Biochemist: The target is an archaeal DUF2769 domain-containing protein, possibly just one domain of it, and the binder is a 63-residue minibinder.

Target sequence: MKVLEKGCSIDSRDRWVEDDERNFRECYCPGCPTHNECMKAGGEKLYCARQTSRCEIVRRGCECGECTVAIRARLSLNYYCQDGPARF

Starting binder: QPLLDEEEFIFFVQRAIKNGKSASEAVKILRRIFKRNNYDYYTIIKKEIKLLKKIFKKLKKLQ

A model of the two together, with the target as the first chain:
Amino acid sequence: MKVLEKGCSIDSRDRWVEDDERNFRECYCPGCPTHNECMKAGGEKLYCARQTSRCEIVRRGCECGECTVAIRARLSLNYYCQDGPARF
Amino acid sequence: QPLLDEEEFIFFVQRAIKNGKSASEAVKILRRIFKRNNYDYYTIIKKEIKLLKKIFKKLKKLQ
Repeated sequence: MKVLEKGCSIDSRDRWVEDDERNFRECYCPGCPTHNECMKAGGEKLYCARQTSRCEIVRRGCECGECTVAIRARLSLNYYCQDGPARF
Repeated sequence: QPLLDEEEFIFFVQRAIKNGKSASEAVKILRRIFKRNNYDYYTIIKKEIKLLKKIFKKLKKLQ
């Protein structure tokens, strides 16, 4: 039996991000240069735990490298607002 | 309680190196993170900066 879990390959780079109060509070998406007026009007944030934005997106830089949610979850990608949550 | 545990801190440094950041650029980023999360006490941040530089140097040698 090999290391059975796809979680092993997933947890080596990206962890599951919980949609909880701490992650919501610490999420830095509202300060991100890509976070636009449409996203703000919808109260959108924490895309890495939730789902892609409903808004049109223009990539203007990503602040996931400065987000404690992303750092704790070992998130290796950017633009979760466009590409979807870290897991599922 | 530190803002980032050891593994989280190492991940931060590794990602900074991968993205071509210098040690001083990584320090500036760390300061912003600490300030944003109310960890801007002088002694705490000074200790974490020393740790960052030590880890940065070690990881740079390995890569």

What does the site look like?

Structural biologist: Target Arg22, Glu26, Tyr28, Thr68, Ala70, Ile71 and Arg72 lie in helices, and Glu63, Gly65, Glu66, Arg74 and Leu75 in loops. Every structure and binding outcome here is computed rather than measured.

Biochemist: With the starting binder as the baseline, what do its mutations Glu7Asp and Arg36Ile do?

Structural biologist: They are predicted to weaken binding greatly. In the baseline, Glu7 in helix 1 forms a salt bridge with target Arg74, while Arg36 in helix 2 pairs with target Glu66 and lies against Tyr28. Shortening the acid and removing the positive charge may undo both bridges, but the variant has no reliable pose to inspect.

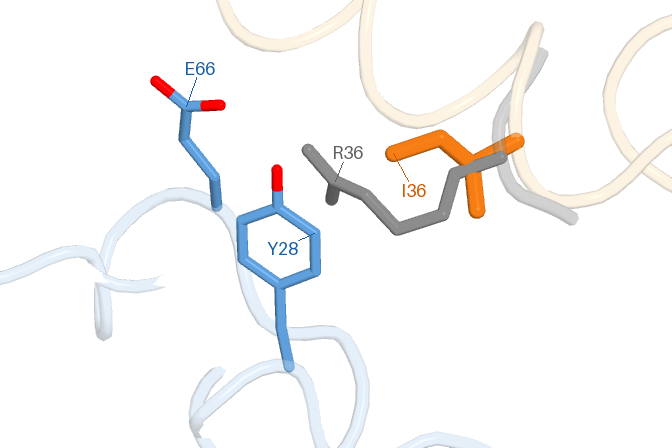
Arg36Ile overlaid on the earlier pose by target Tyr28 and Glu66, with the old side chain gray, the new one orange and target residues blue. Only one of the repeated predictions is pictured each time, with dashes for its possible hydrogen bonds; the description keeps to bonds found in a majority of the models.

Biochemist: What about Leu3Ile, Glu8Asp and Phe11Asn?

Structural biologist: Predicted binding is much weaker. Leu3, in the opening loop, rests on target Thr68; in helix 1, Glu8 meets target Arg72, and Phe11 covers Ile71 and Arg74. No placement is convincing afterward. Trading a broad ring for a small polar amide is my main suspect.

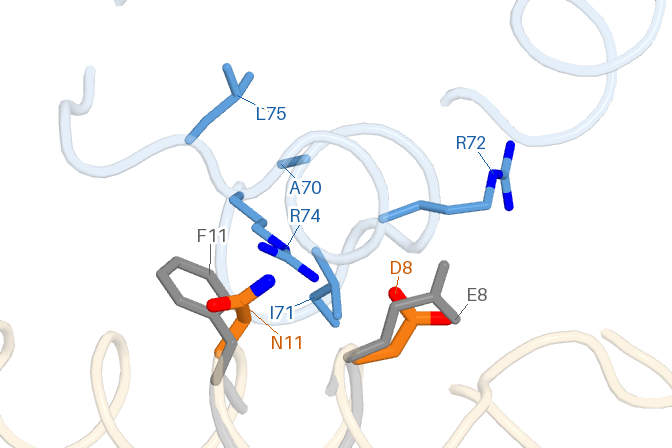
Phe11Asn and Glu8Asp near target Ile71, Arg72 and Arg74.

Biochemist: And Glu7Arg, Phe11Leu and Arg32Gly?

Structural biologist: That variant is far less likely to bind, by the model, and its position is uncertain. Arg7 could repel target Arg74, leucine offers less surface than the ring, and glycine removes Arg32's salt bridge to target Glu66 while possibly loosening helix 2.

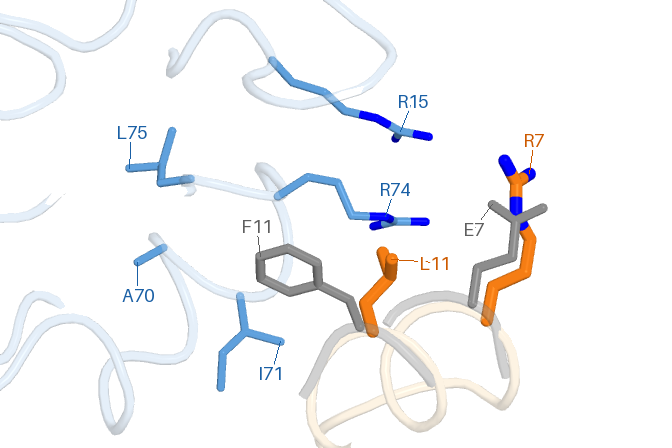
Phe11Leu and Glu7Arg overlaid on the earlier pose near target Ile71 and Arg74.

Biochemist: How do Glu7Thr and Glu8Gly fare?

Structural biologist: Predicted binding is weaker, with no dependable pose. The acids that faced target Arg74 and Arg72 are both gone, which suggests this positive patch favors negative charge.

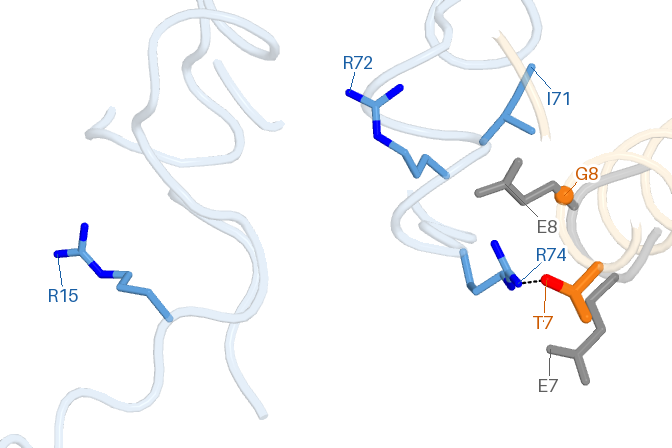
Glu7Thr and Glu8Gly near target Arg72 and Arg74.

Biochemist: What comes of Glu8Asp, Phe11Leu and Arg15Gln?

Structural biologist: They are predicted to weaken binding sharply, leaving the docking unresolved. Besides shrinking Phe11, they replace binder Arg15, which hydrogen-bonds to target Asn78 and the backbone of Leu75. Leucine is hydrophobic but may not substitute for a flat ring, though the other mutations cloud that inference.

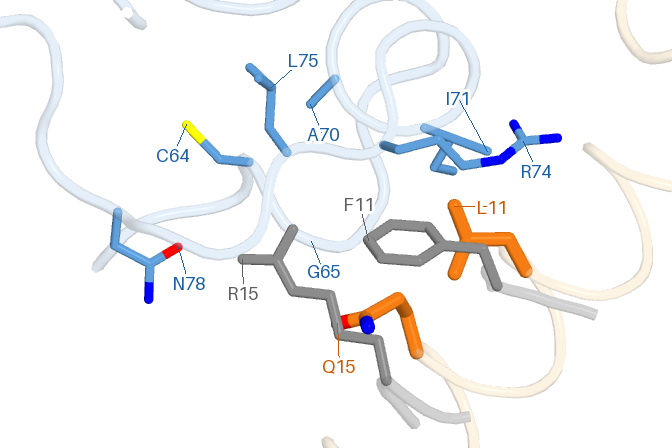
Phe11Leu and Arg15Gln near target Ile71, Arg74, Leu75 and Asn78.

Biochemist: What happens with Glu8Asp and Asn37His?

Structural biologist: Predicted binding is stronger, and this becomes the baseline. Asp8 keeps the contact with target Arg72 and adds a salt bridge to Arg74. In helix 2, His37 settles against target Glu26, which Asn37 only grazed. The binder shifts, and Phe12 loses its packing on target Ile71. Either mutation could bring the gain, but Asp8 is evidently tolerable, so its earlier companions look more suspect.

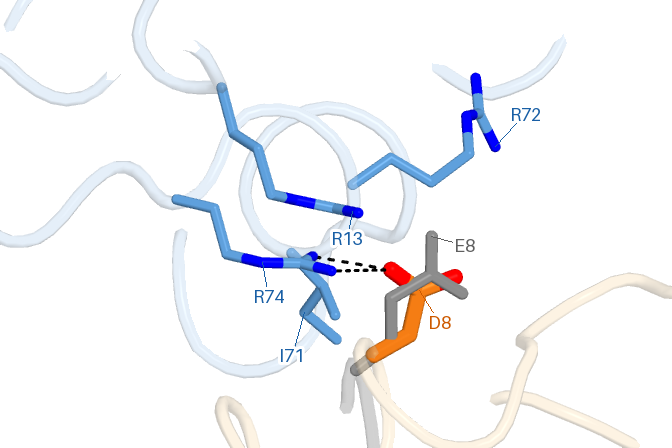
Glu8Asp near target Ile71, Arg72 and Arg74.

Biochemist: From there, what about Leu3Ile, Glu7Arg and Arg36Pro?

Structural biologist: Binding is predicted to be much weaker, with no trustworthy pose. Glu7 only brushes target Arg74 in this baseline, but arginine would bring like charges together. Proline may disrupt helix 2, and it removes Arg36's contacts with target Tyr28 and with Glu66's side chain and backbone. Isoleucine also reshapes the residue touching target Thr68.

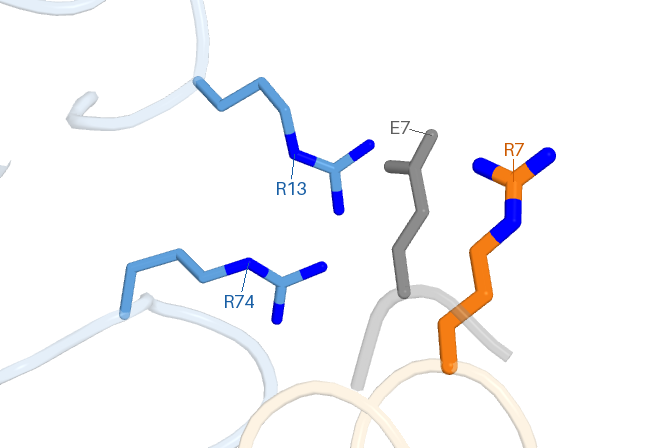
Glu7Arg overlaid on the earlier pose near target Arg13 and Arg74.

Biochemist: And Ala16Leu with Asp40Asn?

Structural biologist: Predicted binding is essentially unchanged, so the baseline stays. Neither position, in helix 1 and a loop respectively, holds a lasting target contact before or after. Phe12 regains its packing on target Ile71 without evident benefit.

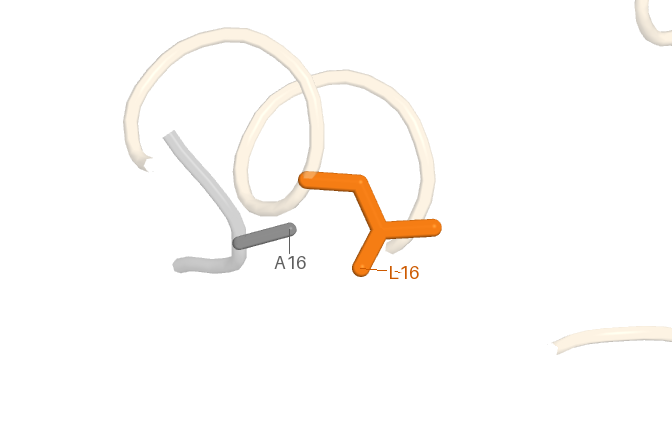
Ala16Leu, with no target residue close enough to draw.

Biochemist: What do Leu4Met and Phe11Glu do?

Structural biologist: The binder is far less likely to bind, by the model, and has no clear placement. Leu4, in the opening loop, sits against target Thr68 and Ile71, and methionine is at least still hydrophobic. Glu11 might seem a partner for target Arg74, but it would put a charge where the ring covered nonpolar Ile71.

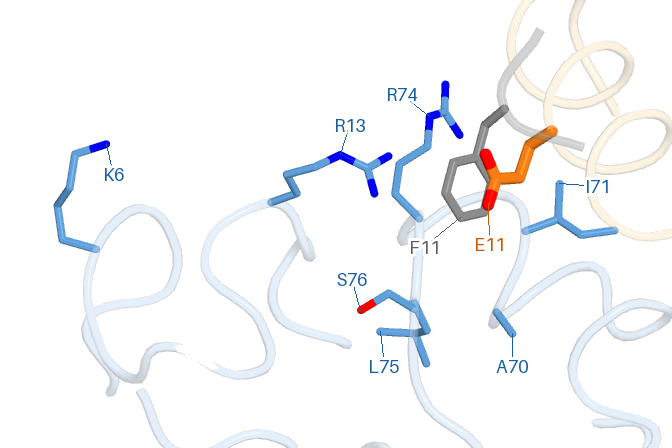
Phe11Glu near target Ile71, Arg74 and Leu75.

Biochemist: How about Asp5Glu, Glu7Arg and Asp8Leu?

Structural biologist: They are predicted to weaken binding severely, and the pose becomes unreliable. Loop residue Asp5 hardly reaches target Arg74, so its mutation seems mild. More plausibly, losing Asp8's salt bridge and reversing the charge at position 7 leaves helix 1 mismatched with the target's arginines.

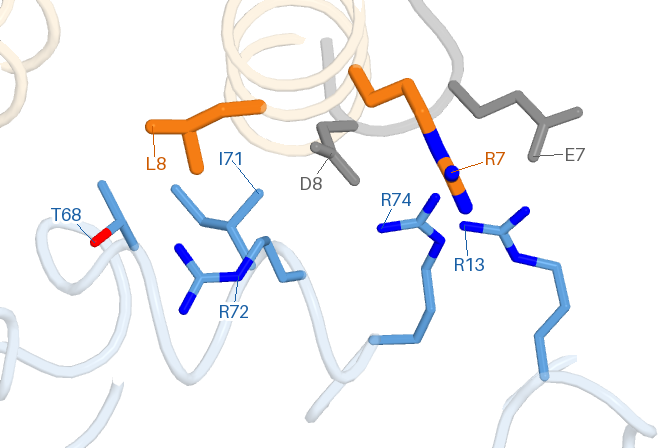
Asp8Leu and Glu7Arg overlaid on the earlier pose near target Arg72 and Arg74.

Biochemist: What is the outcome for Phe11Ile and Lys18Gly?

Structural biologist: Predicted binding is far weaker, with no settled pose. Lys18 has no regular target contact, which points toward the loss of Phe11's ring from target Ile71 and Arg74. Still, glycine could destabilize helix 1, so the cause isn't isolated.

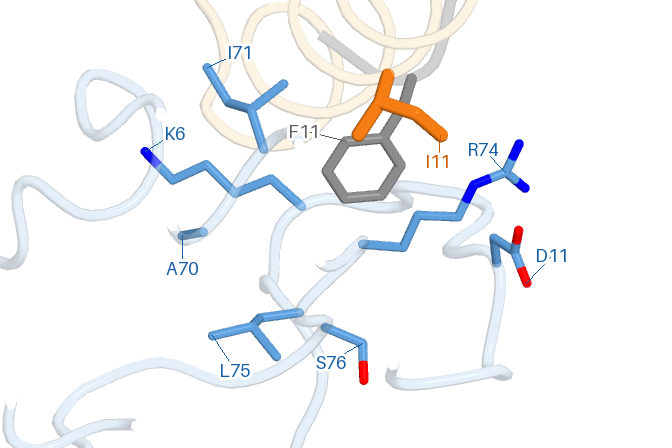
Phe11Ile near target Ala70, Ile71 and Arg74.

Biochemist: And Pro2Trp, Arg15Asp and Ile33Arg?

Structural biologist: That combination is much less likely to bind, by the model, and cannot be placed with confidence. In the baseline, Pro2's backbone hydrogen-bonds to target Arg22, Arg15 bonds to target Leu75's backbone, and Ile33 in helix 2 leans on target Glu66. Aspartate cannot donate arginine's hydrogen bond, and the bulkier residues may fit poorly.

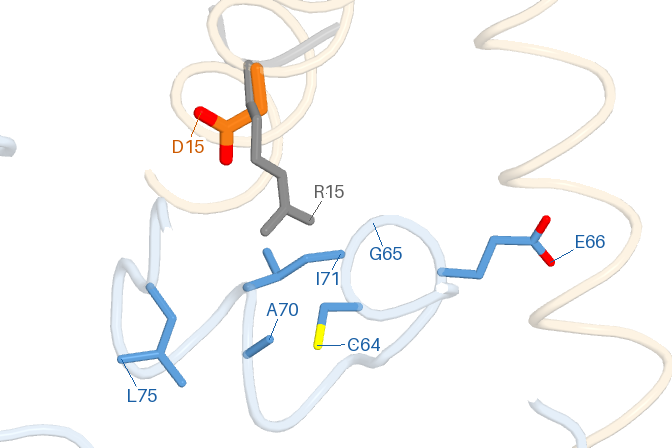
Arg15Asp overlaid on the earlier pose near target Gly65 and Leu75.

Biochemist: What about Asp5Thr, Asp8Glu and His37Asn?

Structural biologist: Predicted binding is weaker. Glu8 still touches target Arg72 but loses the bridge to Arg74, Asn37 only skims target Glu26 and Thr68, and Thr5 gives up a faint contact with Arg74. Leu4 also comes off target Thr68 and Ile71. This largely reverses the earlier gain, supporting Asp8 and His37 as a pair.

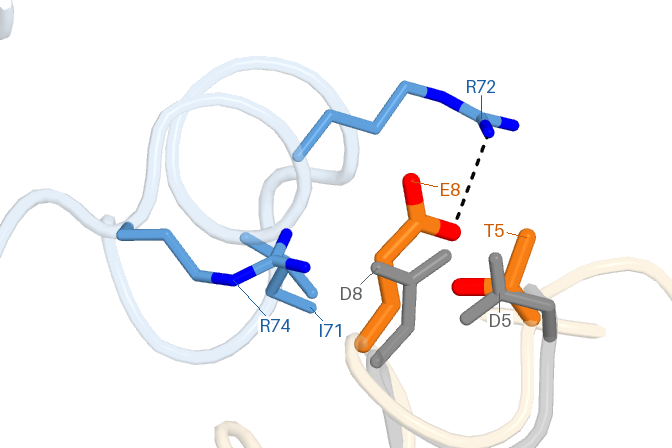
Asp8Glu and Asp5Thr near target Ile71, Arg72 and Arg74, with the old binder overlaid on the new pose.

Biochemist: How do Phe12Leu, Asn38Gly and Lys46Arg turn out?

Structural biologist: They are predicted to strengthen binding, and all carry into the new baseline. Leu12 in helix 1 nestles against target Ile71, which Phe12 scarcely reached. As the binder shifts, Arg36 adds a salt bridge to target Glu63 and Glu7 gains a backbone hydrogen bond with target Arg74, while Arg15 leaves target Leu75. Leucine may fit better, though Gly38 in a loop and Arg46 in helix 3 could help without touching the target.

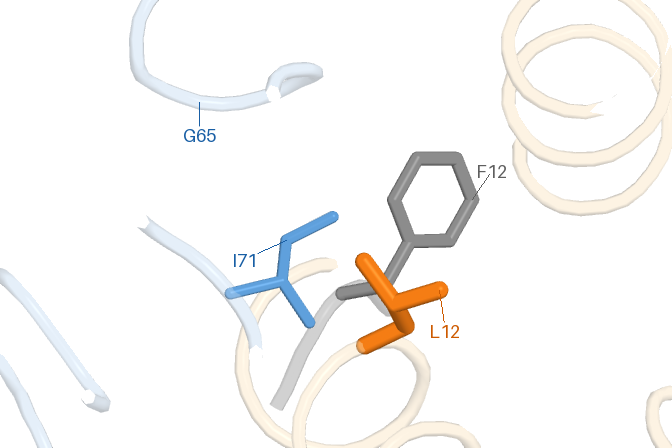
Phe12Leu near target Gly65 and Ile71.

Biochemist: What follows from Leu12Asn, Lys18Asn and Arg32Lys?

Structural biologist: Predicted binding is much weaker, and the binder docks differently. Asn12 still touches target Ile71 and even hydrogen-bonds to its backbone, while position 18 stays out of contact. Lys32 keeps the charge but loses the salt bridge to target Glu66. Arginine's broader hydrogen-bonding group may matter there, as may a nonpolar residue at 12.

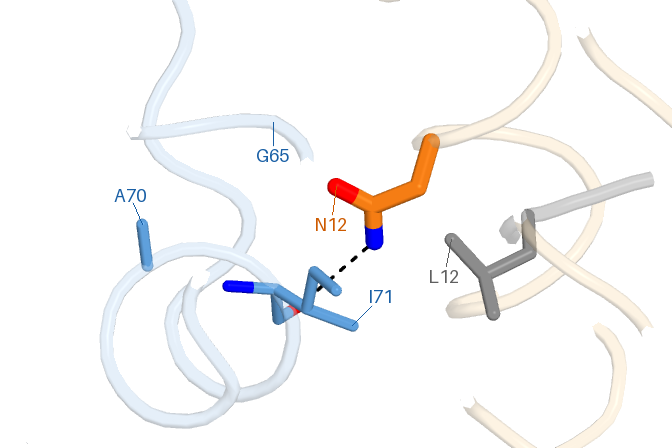
Leu12Asn near target Gly65, Ala70 and Ile71.

Biochemist: And Phe9Leu, Arg15Ser and Ala16Leu, all in helix 1?

Structural biologist: This variant is more likely to bind, by the model, and becomes the baseline. The contacts don't explain why. Ser15 drops Arg15's packing and hydrogen bond with target Gly65, and positions 9 and 16 remain off the interface. Binder Gln1, Glu7 and Asp8 also lose contacts, with target Arg22, Arg74 and Ile71 respectively. Arg15, at least, appears dispensable here.

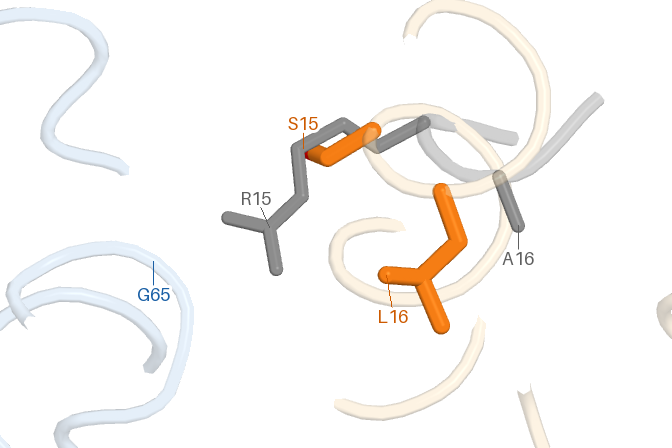
Arg15Ser and Ala16Leu, with target Gly65.

Biochemist: What do Gln1Pro, His37Asn and Leu52Phe do?

Structural biologist: Predicted binding is about the same, and the baseline stands. Position 1 stays marginal to target Arg22, and position 52 in helix 3 stays clear of the target. Asn37 loosens the contact with target Glu26, while Leu12 recovers its packing on target Ile71. That hints that Asp8 matters more than His37, though compensation is possible.

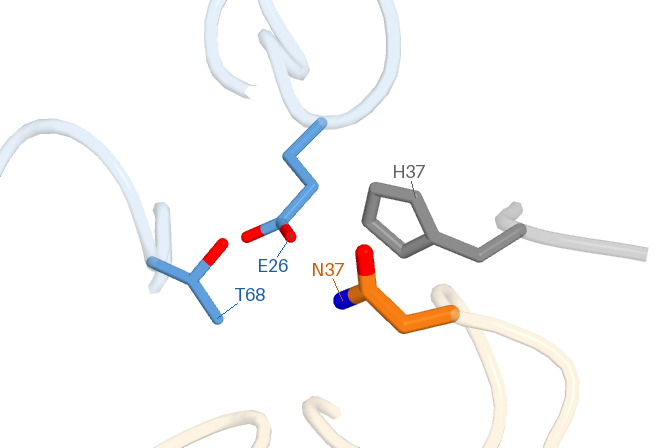
His37Asn near target Glu26 and Thr68.

Biochemist: How about Gln1Trp and Pro2Glu?

Structural biologist: They are predicted to weaken binding. Trp1 lies against target Arg22 and Arg25, where Gln1 had only a glancing contact with Arg22, and Glu2 keeps the backbone hydrogen bond to Arg22. The contacts don't account for the decline; perhaps proline's rigidity helps the opening loop.

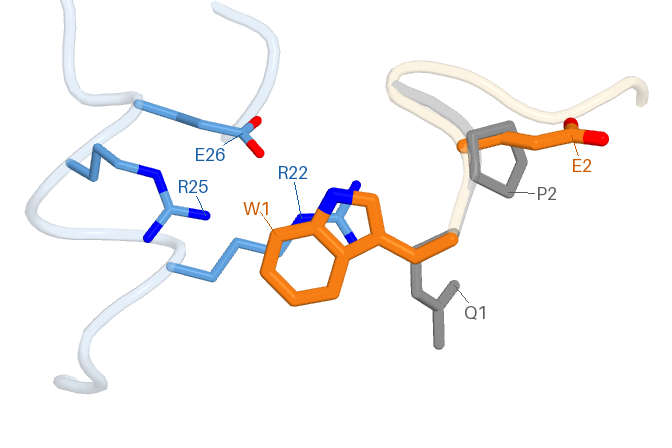
Gln1Trp and Pro2Glu near target Arg22 and Arg25, with the old binder overlaid on the new pose.

Biochemist: And Glu7Leu, Phe11Tyr and Arg36Met?

Structural biologist: Predicted binding is weaker, so the baseline holds. Tyr11 preserves the ring's packing on target Ile71 and Arg74 and adds hydrogen bonds to the backbone of Arg74 and Leu75, while Gln1 regains target Arg22. But Leu7 loses the salt bridge to Arg74, and Met36, though still against target Tyr28, loses those to Glu63 and Glu66. The missing charges probably explain the drop; tyrosine alone is untested.

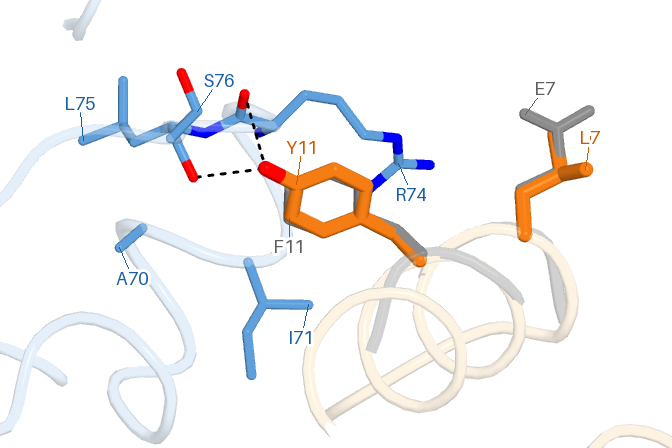
Phe11Tyr and Glu7Leu near target Ile71, Arg74 and Leu75.

Biochemist: Which design is best overall?

Structural biologist: The one carrying Glu8Asp, Phe9Leu, Phe12Leu, Arg15Ser, Ala16Leu, Asn37His, Asn38Gly and Lys46Arg. Its predicted binding is far stronger than the starting binder's, with a confidently modelled interface.

Final binder: QPLLDEEDLIFLVQSLIKNGKSASEAVKILRRIFKRHGYDYYTIIRKEIKLLKKIFKKLKKLQ

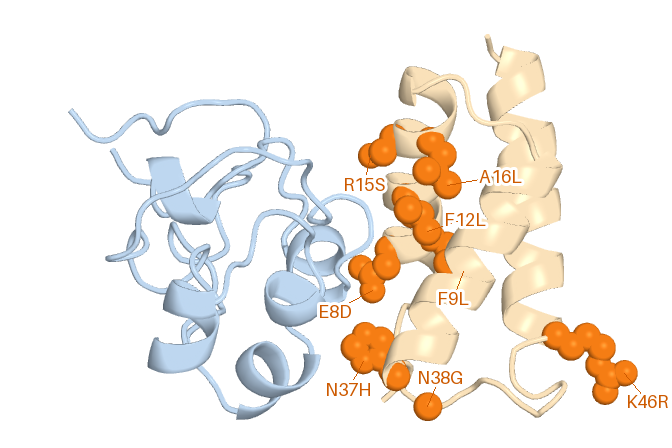
The final complex, with the target pale blue, the binder pale orange and side chains that differ from the start as orange spheres.

Biochemist: So what does this target want from a binder?

Structural biologist: The predictions favor an aromatic ring at binder position 11 over target Ile71 and Arg74, with Glu7 and the short acid Asp8 pairing with Arg74. Along helix 2, they favor Arg32 and Arg36 against target Glu66, with Arg36 also reaching Glu63 and Tyr28, and nonpolar Ile29 and Ile33 packed against Glu66. In the opening loop, Leu3 and Leu4 cover target Thr68, Leu4 also meets Ile71, and Pro2's backbone engages Arg22. Leu12 and His37 are reasonable to keep, though Leu12's contact comes and goes and His37 seems replaceable.

Since the mutations came in groups, these preferences are inferences. The predictions argue against a positive charge at 7, losing the acid at 8, a nonaromatic residue at 11, or replacing the arginines at 32 and 36. Added contacts are no guarantee of stronger predicted binding, especially when they come at the expense of those charge pairs.